The binder covered a largely helical surface of a bacterial TIGR02391 family protein, where aromatic side chains lay among charged and polar ones. It was an 82-residue minibinder that faced this surface mainly with its second and third helices.

Target sequence: MSAHLDQLAFKFFKLFAQYESTLKENGFFKSDKSGNVFVDWDRFANEIVGKNFKTELGHLAPAAAYILDQPPKKQIIDDGRVVWADVSATDKSVQILFGHICRVRNNLFHGAKFNGTWFDPERSEELLNYSLVVLECFRTKAGVDGY

Starting binder: MTLKEKAEALEEEVRSFMREVGLDPEKIGDPEIFGTFPAQALAMIILLLRMIASGSGEVSEEEKESMYEWLVRFVAQIKASR

Backbone model:
């Protein structure tokens, strides 16, 4: 279980990093008030992947449905403490799908694999697997080549 | 060098680079400090290198070597982009 999950995390991190690099090179970026550059995942999702993403996934559409129906938790501040909160599953847009995938990535650093121990390994495995299915499906549209 | 020793050496290289750019490697996991992609990528590289060095039994040595080689290139890319 643990070694398999570590492999999934590596595969996901690698593919996500390839997306980040490629999308910035292809003009999908924005900046904040401080001038830090970020990938514009919303624009990529809306302009390149588009509203017909479920049709393009075909028989793999359940991967996106899982993420949209059971999105990754987010960290919030409650009474001065950082806690994990559920995220609403009412918005099923392609923009929100990729937002959830970005949150899967953020959660790897801040909670899902803290001190080398997986908090919820079965849930983490599902999120990583389904996120990989979606990212692999759109790899060519994103311009992400294999290394 | 062994793969474990290589991974430990690259981890120390990344930790040194983090200090050069004003990131405290002892505060990995702090979202205020590690909230940008470059900082998150460095933190994830540290975690992956520790996994490679740990001798975790389910991942093959060939796969660990492939991961290590990719990580060497990725660290070089991050350093070049500063």
């Amino acid at each position: 279980m643990s070694a398999h999950l570590d492999q999934l995390a590596f595969k996901f991190f690698k593919l996500f990093a390839q997306y980040e690099s490629t999308l910035k090179e292809n003009g999908f970026f924005k900046s904040d008030k401080s001038g830090n550059v970020f990938v514009d995942w919303d624009r990529f999702a809306n302009e390149i992947v588009g509203k017909n993403f479920k049709t393009e996934l075909g028989h793999l559409a359940p991967a996106a449905a899982y993420i949209l129906d059971q999105p990754p938790k987010k960290q919030i501040i409650d009474d001065g403490r950082v806690v994990w909160a559920d995220v609403s599953a009412t918005d099923k847009s392609v923009q929100i799908l990729f937002g959830h995938i970005c949150r899967v990535r953020n959660n790897l650093f801040h909670g899902a694999k803290f001190n080398g121990t997986w908090f919820d390994p079965e849930r983490s495995e599902e999120l990583l697997n389904y996120s990989l299915v979606v990212l692999e499906c759109f790899r060519t549209k994103a311009g992400v080549d294999g290394y | 060098m062994t793969l474990k020793e290589k991974a430990e050496a690259l981890e120390e290289e990344v930790r040194s680079f983090m200090r050069e750019v004003g990131l405290d490697p002892e505060k990995i996991g702090d979202p205020e400090i590690f909230g940008t992609f470059p900082a998150q990528a460095l933190a994830m590289i540290i975690l992956l290198l520790r996994m490679i060095a740990s001798g975790s039994g389910e991942v093959s040595e060939e796969e660990k070597e492939s991961m290590y080689e990719w990580l060497v290139r990725f660290v070089a890319q991050i350093k070049a982009s500063r």

All structures and binding effects described here came from computation rather than measurement. Each step changed the parent, meaning the best binder so far.

## Step 1: Rings and polar groups

For the variant with p.Pro31Asp, p.Gln40His, p.Met67Glu and p.Trp70Tyr, predicted affinity declined. Binder Gln40 had hydrogen-bonded to target Arg105, while Met67 and Trp70 lay against target Phe10. No reliable pose emerged, but a charge beside that ring may have been costly.

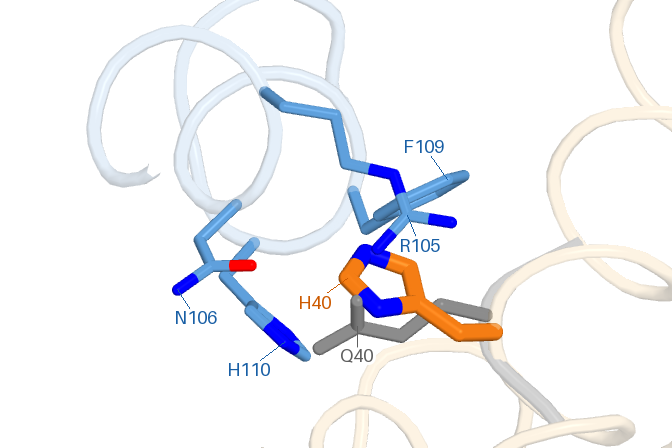
p.Gln40His overlaid on the parent's pose near target Arg105 and Phe109, with the old side chain gray, the new orange and the target's residues blue. Here and below, any dashes link polar atoms that lie close in one sampled model; a bond that most other predictions lack is treated as absent in the text.

## Step 2: Shorter contact residues

The variant with p.Ser16Glu, p.Phe37Leu, p.Gln40Asn and p.Trp70Phe was predicted to bind less strongly. Three interface side chains shrank together, including binder Trp70, which had covered target Phe10, Phe13 and Lys14. Lost packing was plausible, though the new placement was uncertain.

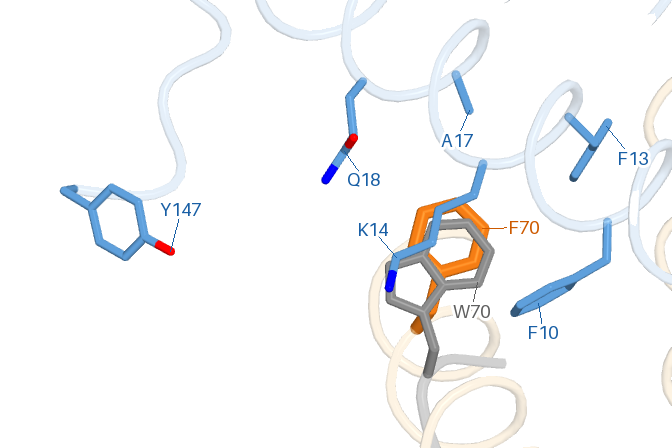
p.Trp70Phe beside target Phe10, Phe13 and Lys14.

## Step 3: Entering helix 2

As I read the prediction, combining p.Phe34Ile, p.Phe37Leu and p.Pro38Glu was a loss for binding. Binder Phe37 had rested on target Ala17, Glu20 and Arg105, while the other two contributed little contact. Without a dependable pose, the cause stayed open.

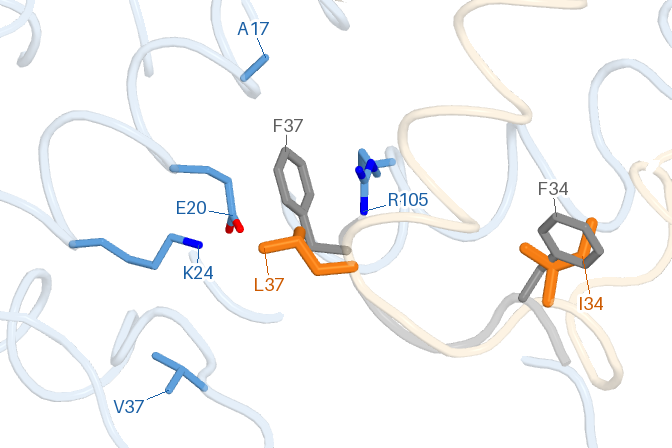
p.Phe37Leu and p.Phe34Ile overlaid near target Ala17, Glu20 and Arg105.

## Step 4: Methionine to alanine

As modelled, p.Met44Ala with p.Glu69Arg left the binder gripping less tightly. In helix 2, binder Met44 had reached target Phe13, Leu108 and Phe109; binder Glu69 had no stable partner. The variant could not be placed confidently, but alanine was perhaps too short for that hydrophobic patch.

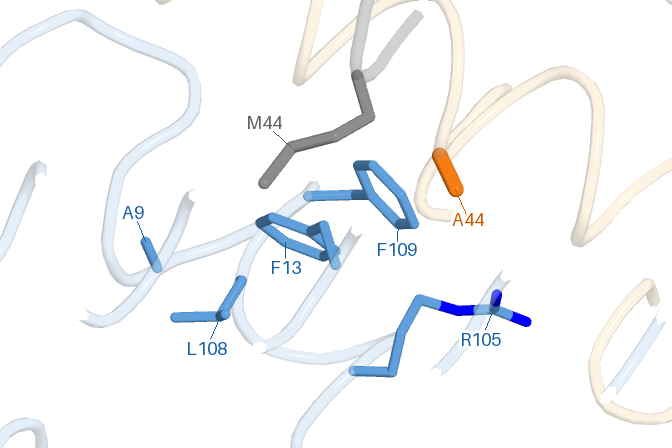
p.Met44Ala facing target Phe13, Leu108 and Phe109.

## Step 5: Charges on helix 3

After p.Glu63Arg and p.Gln77Glu, the binder was predicted to hold on more loosely than the parent. Its Glu63 had grazed target Gln7, and its Gln77 had hydrogen-bonded to target Ser21. The model was too uncertain to show whether either contact survived.

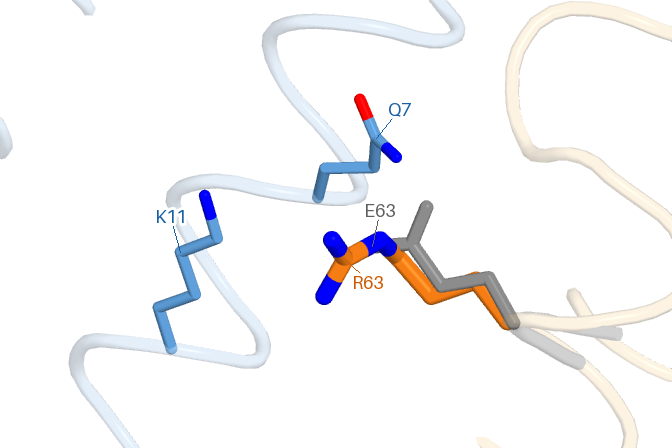
p.Glu63Arg overlaid near target Gln7 and Lys11.

## Step 6: Moving a ring along helix 2

Introduced together, p.Phe37Leu, p.Ala43Met, p.Met44Phe and p.Glu63Ala improved the computed affinity, and this variant replaced the starting design as parent. Binder Phe44 kept methionine's three partners and added target Ala9, suggesting that a ring suited this patch. Binder Leu47 and Leu71 picked up target Lys113 and Phe10, respectively. However, binder positions 37 and 43 lost steady contact and Gln40 lost its hydrogen bond. No single change could be credited.

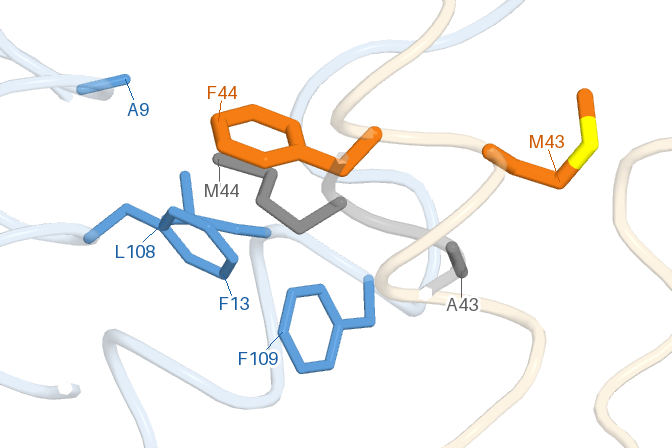
p.Met44Phe and p.Ala43Met with target Ala9, Phe13, Leu108 and Phe109.

## Step 7: Two reversions and a loop change

For the variant with p.Phe34Ile, p.Leu37Phe and p.Phe44Met, modelled affinity declined sharply. Of the replaced binder residues, only Phe44 had steadily touched the target. Losing its ring may have mattered, but no trustworthy pose was available to check.

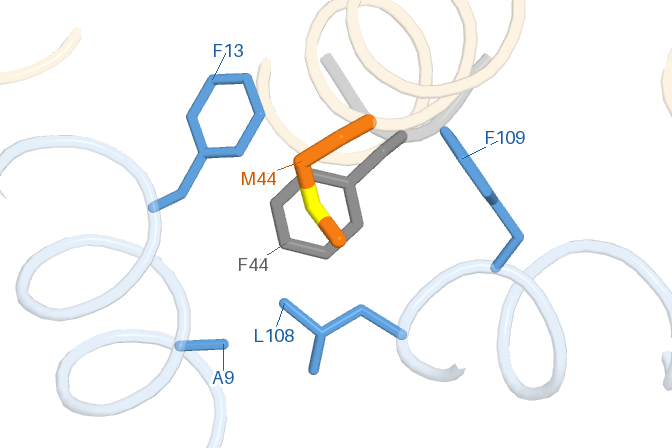
p.Phe44Met beside target Ala9, Phe13, Leu108 and Phe109.

## Step 8: Redistributing bulk

The variant with p.Leu48Val, p.Met51Phe, p.Val59Leu and p.Arg73Leu was expected to bind far less strongly. The first three binder positions had together covered target Ala3, Asp6, Gln7 and Phe10. The new arrangement was unresolved, but keeping them hydrophobic apparently did not ensure a fit.

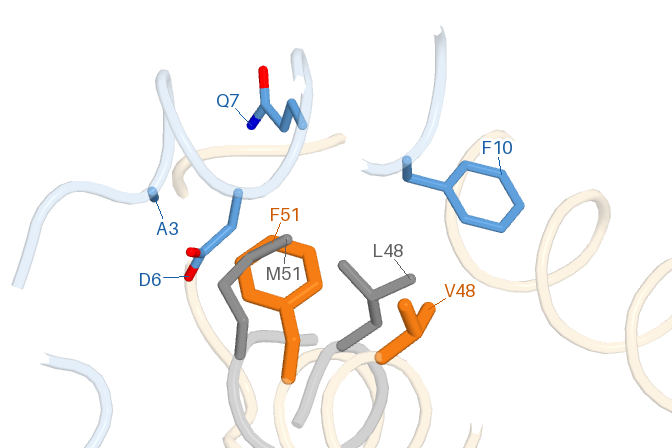
p.Met51Phe and p.Leu48Val near target Ala3, Asp6, Gln7 and Phe10.

## Step 9: The two reversions alone

To my eye, p.Leu37Phe with p.Phe44Met was a predicted loss for binding. This again removed the binder's ring from beside target Phe13 and left the pose in doubt. The decline was milder than in step 7, implying that binder Ile34 had hurt in that combination.

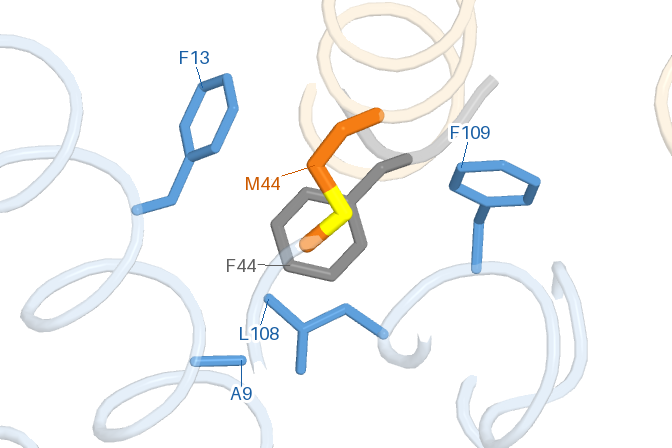
p.Phe44Met against target Phe13, Leu108 and Phe109.

## Step 10: Helix 1 and the loop

According to the model, p.Glu11Gln with p.Phe34Ile left the binder gripping more tightly, and both were kept. In the binder's loop, Ile34 reached target Val82, where phenylalanine had had no steady partner. That hydrophobic contact may have helped, although binder Gln11, off the interface, could also have contributed.

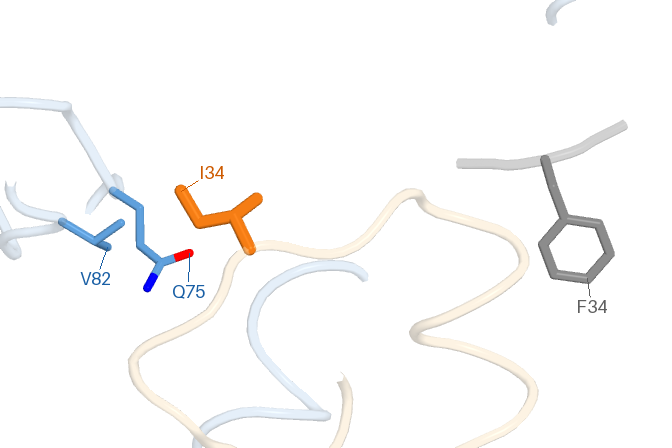
p.Phe34Ile near target Gln75 and Val82, with the old binder laid onto the new pose.

## Step 11: Four aliphatic replacements

After p.Pro31Leu, p.Leu37Met, p.Arg50Ile and p.Trp70Val, the binder's predicted hold was much looser than the parent's. Its Trp70 had spanned target Phe10, Phe13, Lys14 and Ala17; the other three made glancing contact at most. Valine probably could not cover that area, though no firm pose resulted.

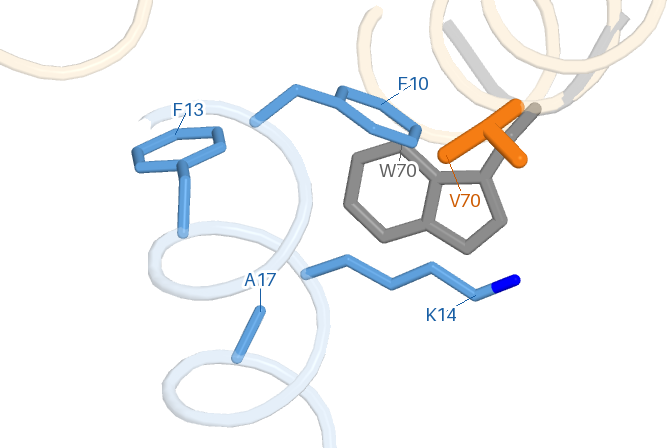
p.Trp70Val overlaid beside target Phe10, Phe13, Lys14 and Ala17.

## Step 12: Leucine at position 44

Introduced into the binder, p.Asp30Glu and p.Phe44Leu severely compromised computed affinity. Binder Asp30 had made no lasting contact, so suspicion fell on losing the ring against target Ala9, Phe13, Leu108 and Phe109. The complex was too uncertain to confirm this.

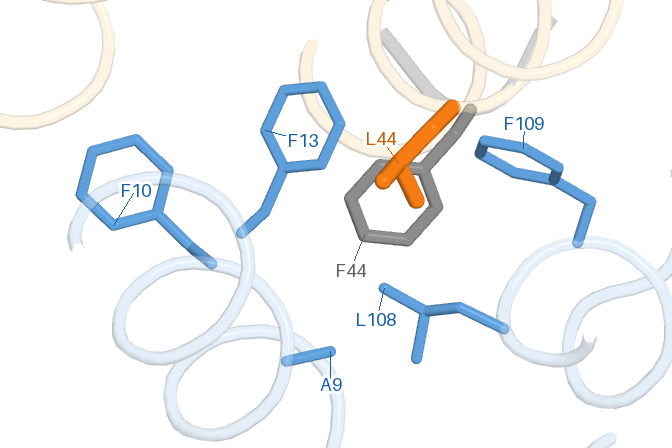
p.Phe44Leu overlaid near target Ala9, Phe13 and Phe109.

## Step 13: Loop charges

For the variant with p.Glu26Leu and p.Gly29Arg, predicted affinity fell steeply. Neither position steadily touched the target before or after. Elsewhere, binder Leu37 gained target Phe109, but binder Phe44, Leu47 and Met51 lost target Ala9, Lys113 and Ala3, respectively. Replacing a flexible glycine may have acted indirectly through loop shape.

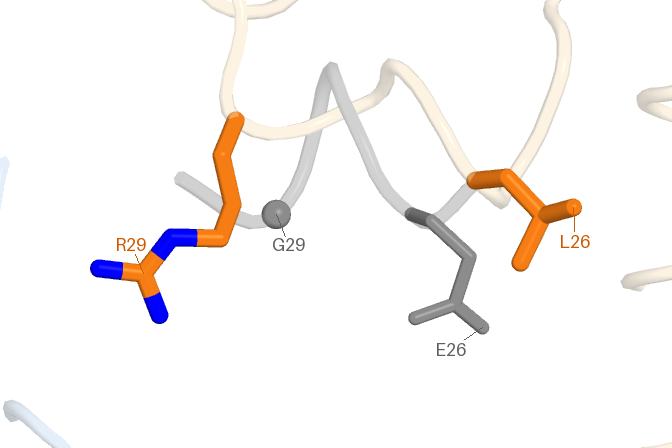
p.Gly29Arg and p.Glu26Leu in overlay, with no target residue close enough to draw.

## Step 14: Leucine in new company

The variant with p.Pro31Glu, p.Phe44Leu, p.Ala63Glu and p.Val72Ala was predicted to bind less strongly. Binder Leu44 missed target Ala9, while binder Glu63 gained a hydrogen bond to target Gln7; the other two stayed off the interface. The new bond perhaps could not repay the lost packing.

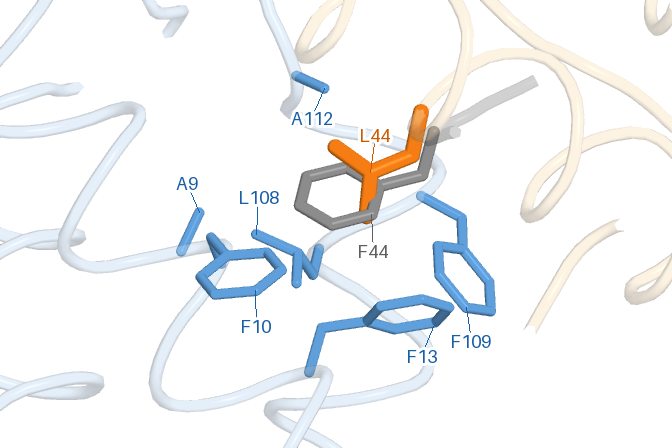
p.Phe44Leu among target Ala9, Phe13, Leu108 and Phe109.

## Step 15: Two phenylalanines

The way I saw it, p.Leu37Phe with p.Leu47Phe was a predicted gain for binding, and the pair was carried forward. Binder Phe37 settled against target Arg105, which leucine had only brushed, and position 47 switched from target Lys113 to Ala112. Binder Met43 replaced Gln40 against target Phe109, while binder Met51 lost target Ala3. The larger rings may have filled the interface better.

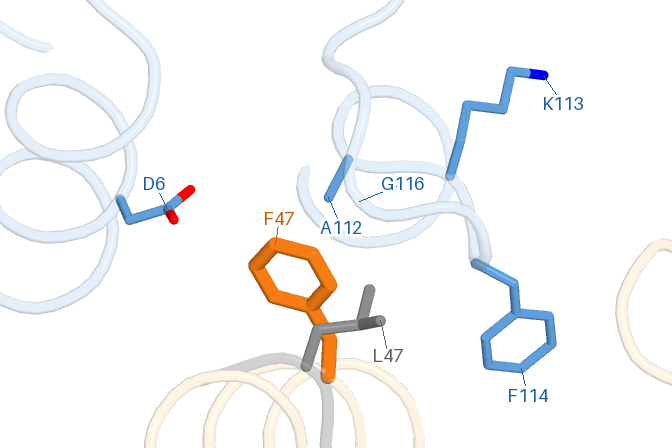
p.Leu47Phe near target Ala112, Lys113 and Phe114.

## Step 16: Polarity and size

In the model, p.Ile28Thr, p.Ala41Met, p.Phe44Tyr and p.Leu48Asn left the binder attached far less tightly. All four positions had touched at least one of target Phe10, Phe13 and Phe109. No convincing pose formed; buried polar groups or crowding at binder position 41 were plausible causes.

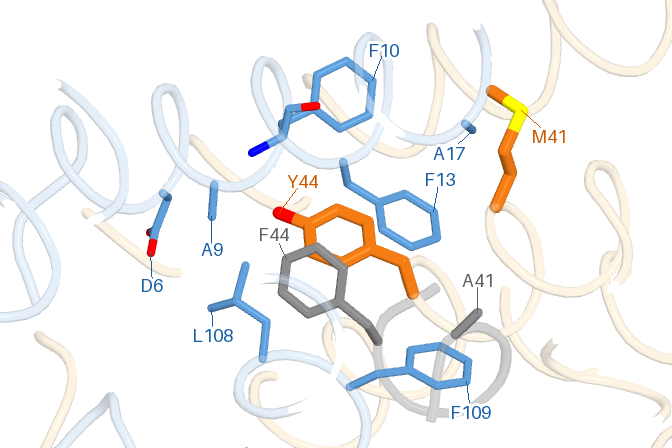
p.Phe44Tyr and p.Ala41Met facing target Phe10, Phe13 and Phe109.

## Step 17: One change per helix

After p.Ser16Ala, p.Phe44Met and p.Ala63Glu, the binder was expected to hold on much more loosely than the parent. Only its Phe44 had made substantial contact, around target Phe13 and Leu108. With the variant's placement unsettled, the three effects could not be separated.

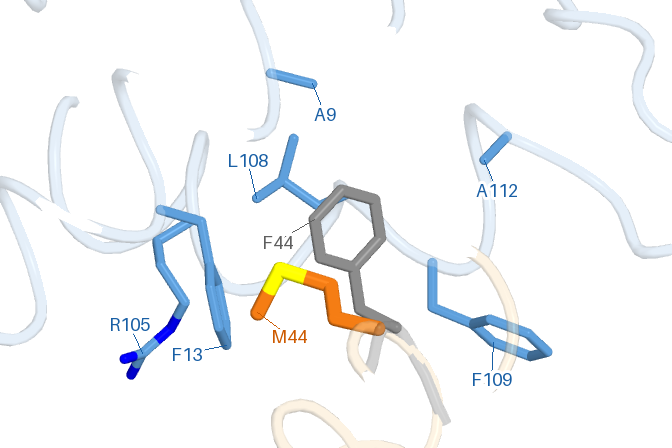
p.Phe44Met overlaid near target Phe13, Leu108 and Phe109.

## Step 18: Along helix 2

Introduced together, p.Phe44Met, p.Phe47Leu and p.Ala53Asp greatly improved predicted affinity, and all were kept. The binder shifted on the target. Its Met44 lay against target Phe10, Phe13 and Lys14, leaving Ala9, Leu108 and Phe109. Its position 47 traded target Ala112 for Asp6, Ala9, Phe10, Phe13 and Phe114.

Binder Ile34 moved from target Gln75 and Val82 to Asn106 and Phe109, and binder Phe37 from target Arg105 to Glu20. These different surroundings may explain why restoring methionine accompanied a gain here but losses earlier. Binder Asp53 had no steady partner, so its role was unexplained.

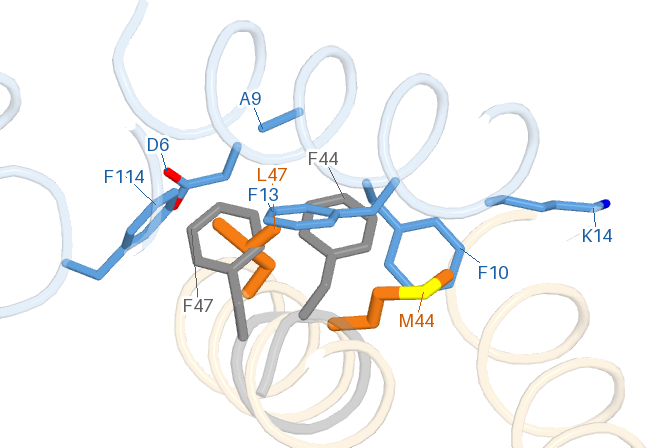
p.Phe47Leu and p.Phe44Met near target Phe10, Phe13 and Phe114, with the old binder laid onto the new pose.

## What the predictions favored

The best design came from step 18: MTLKEKAEALQEEVRSFMREVGLDPEKIGDPEIIGTFPAQALMMIILLLRMIDSGSGEVSEEAKESMYEWLVRFVAQIKASR

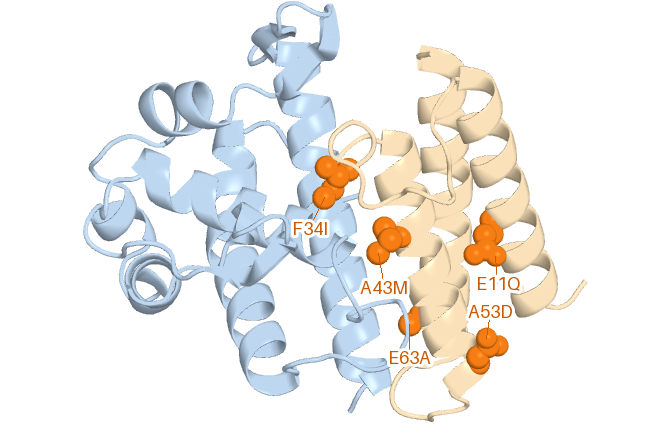
The final complex, with the target pale blue, the binder pale orange and side chains that differ from the start as orange spheres.

This design was predicted to bind far better than the start, with net changes p.Glu11Gln, p.Phe34Ile, p.Ala43Met, p.Ala53Asp and p.Glu63Ala. Only Gln11 and Asp53, both off the interface, separated it from the much poorer step 7 binder, so contacts told only part of the story.

The predictions favored hydrophobic cover for target Phe10, Phe13, Phe109 and Phe114. Binder Met43, Met44, Leu47 and Met51 supplied it from helix 2, supported by loop residues Ile28 and Ile34 and by Met67 and Leu71 in helix 3. The binder's aromatic Phe37, Trp70 and Phe74 lay against target Glu20, Lys14 and Ala17, respectively. Polar partners completed the interface: binder Gln40 hydrogen-bonded to target Glu20, and binder Arg50 formed a salt bridge with target Asp6.

Because changes came in groups, the cautions were tentative. The predictions disfavored combinations that shrank binder Trp70, placed polar groups against the target's phenylalanines, or replaced the binder's loop Gly29. At binder position 44 they favored phenylalanine or methionine, depending on the pose, over variants carrying alanine, leucine or tyrosine.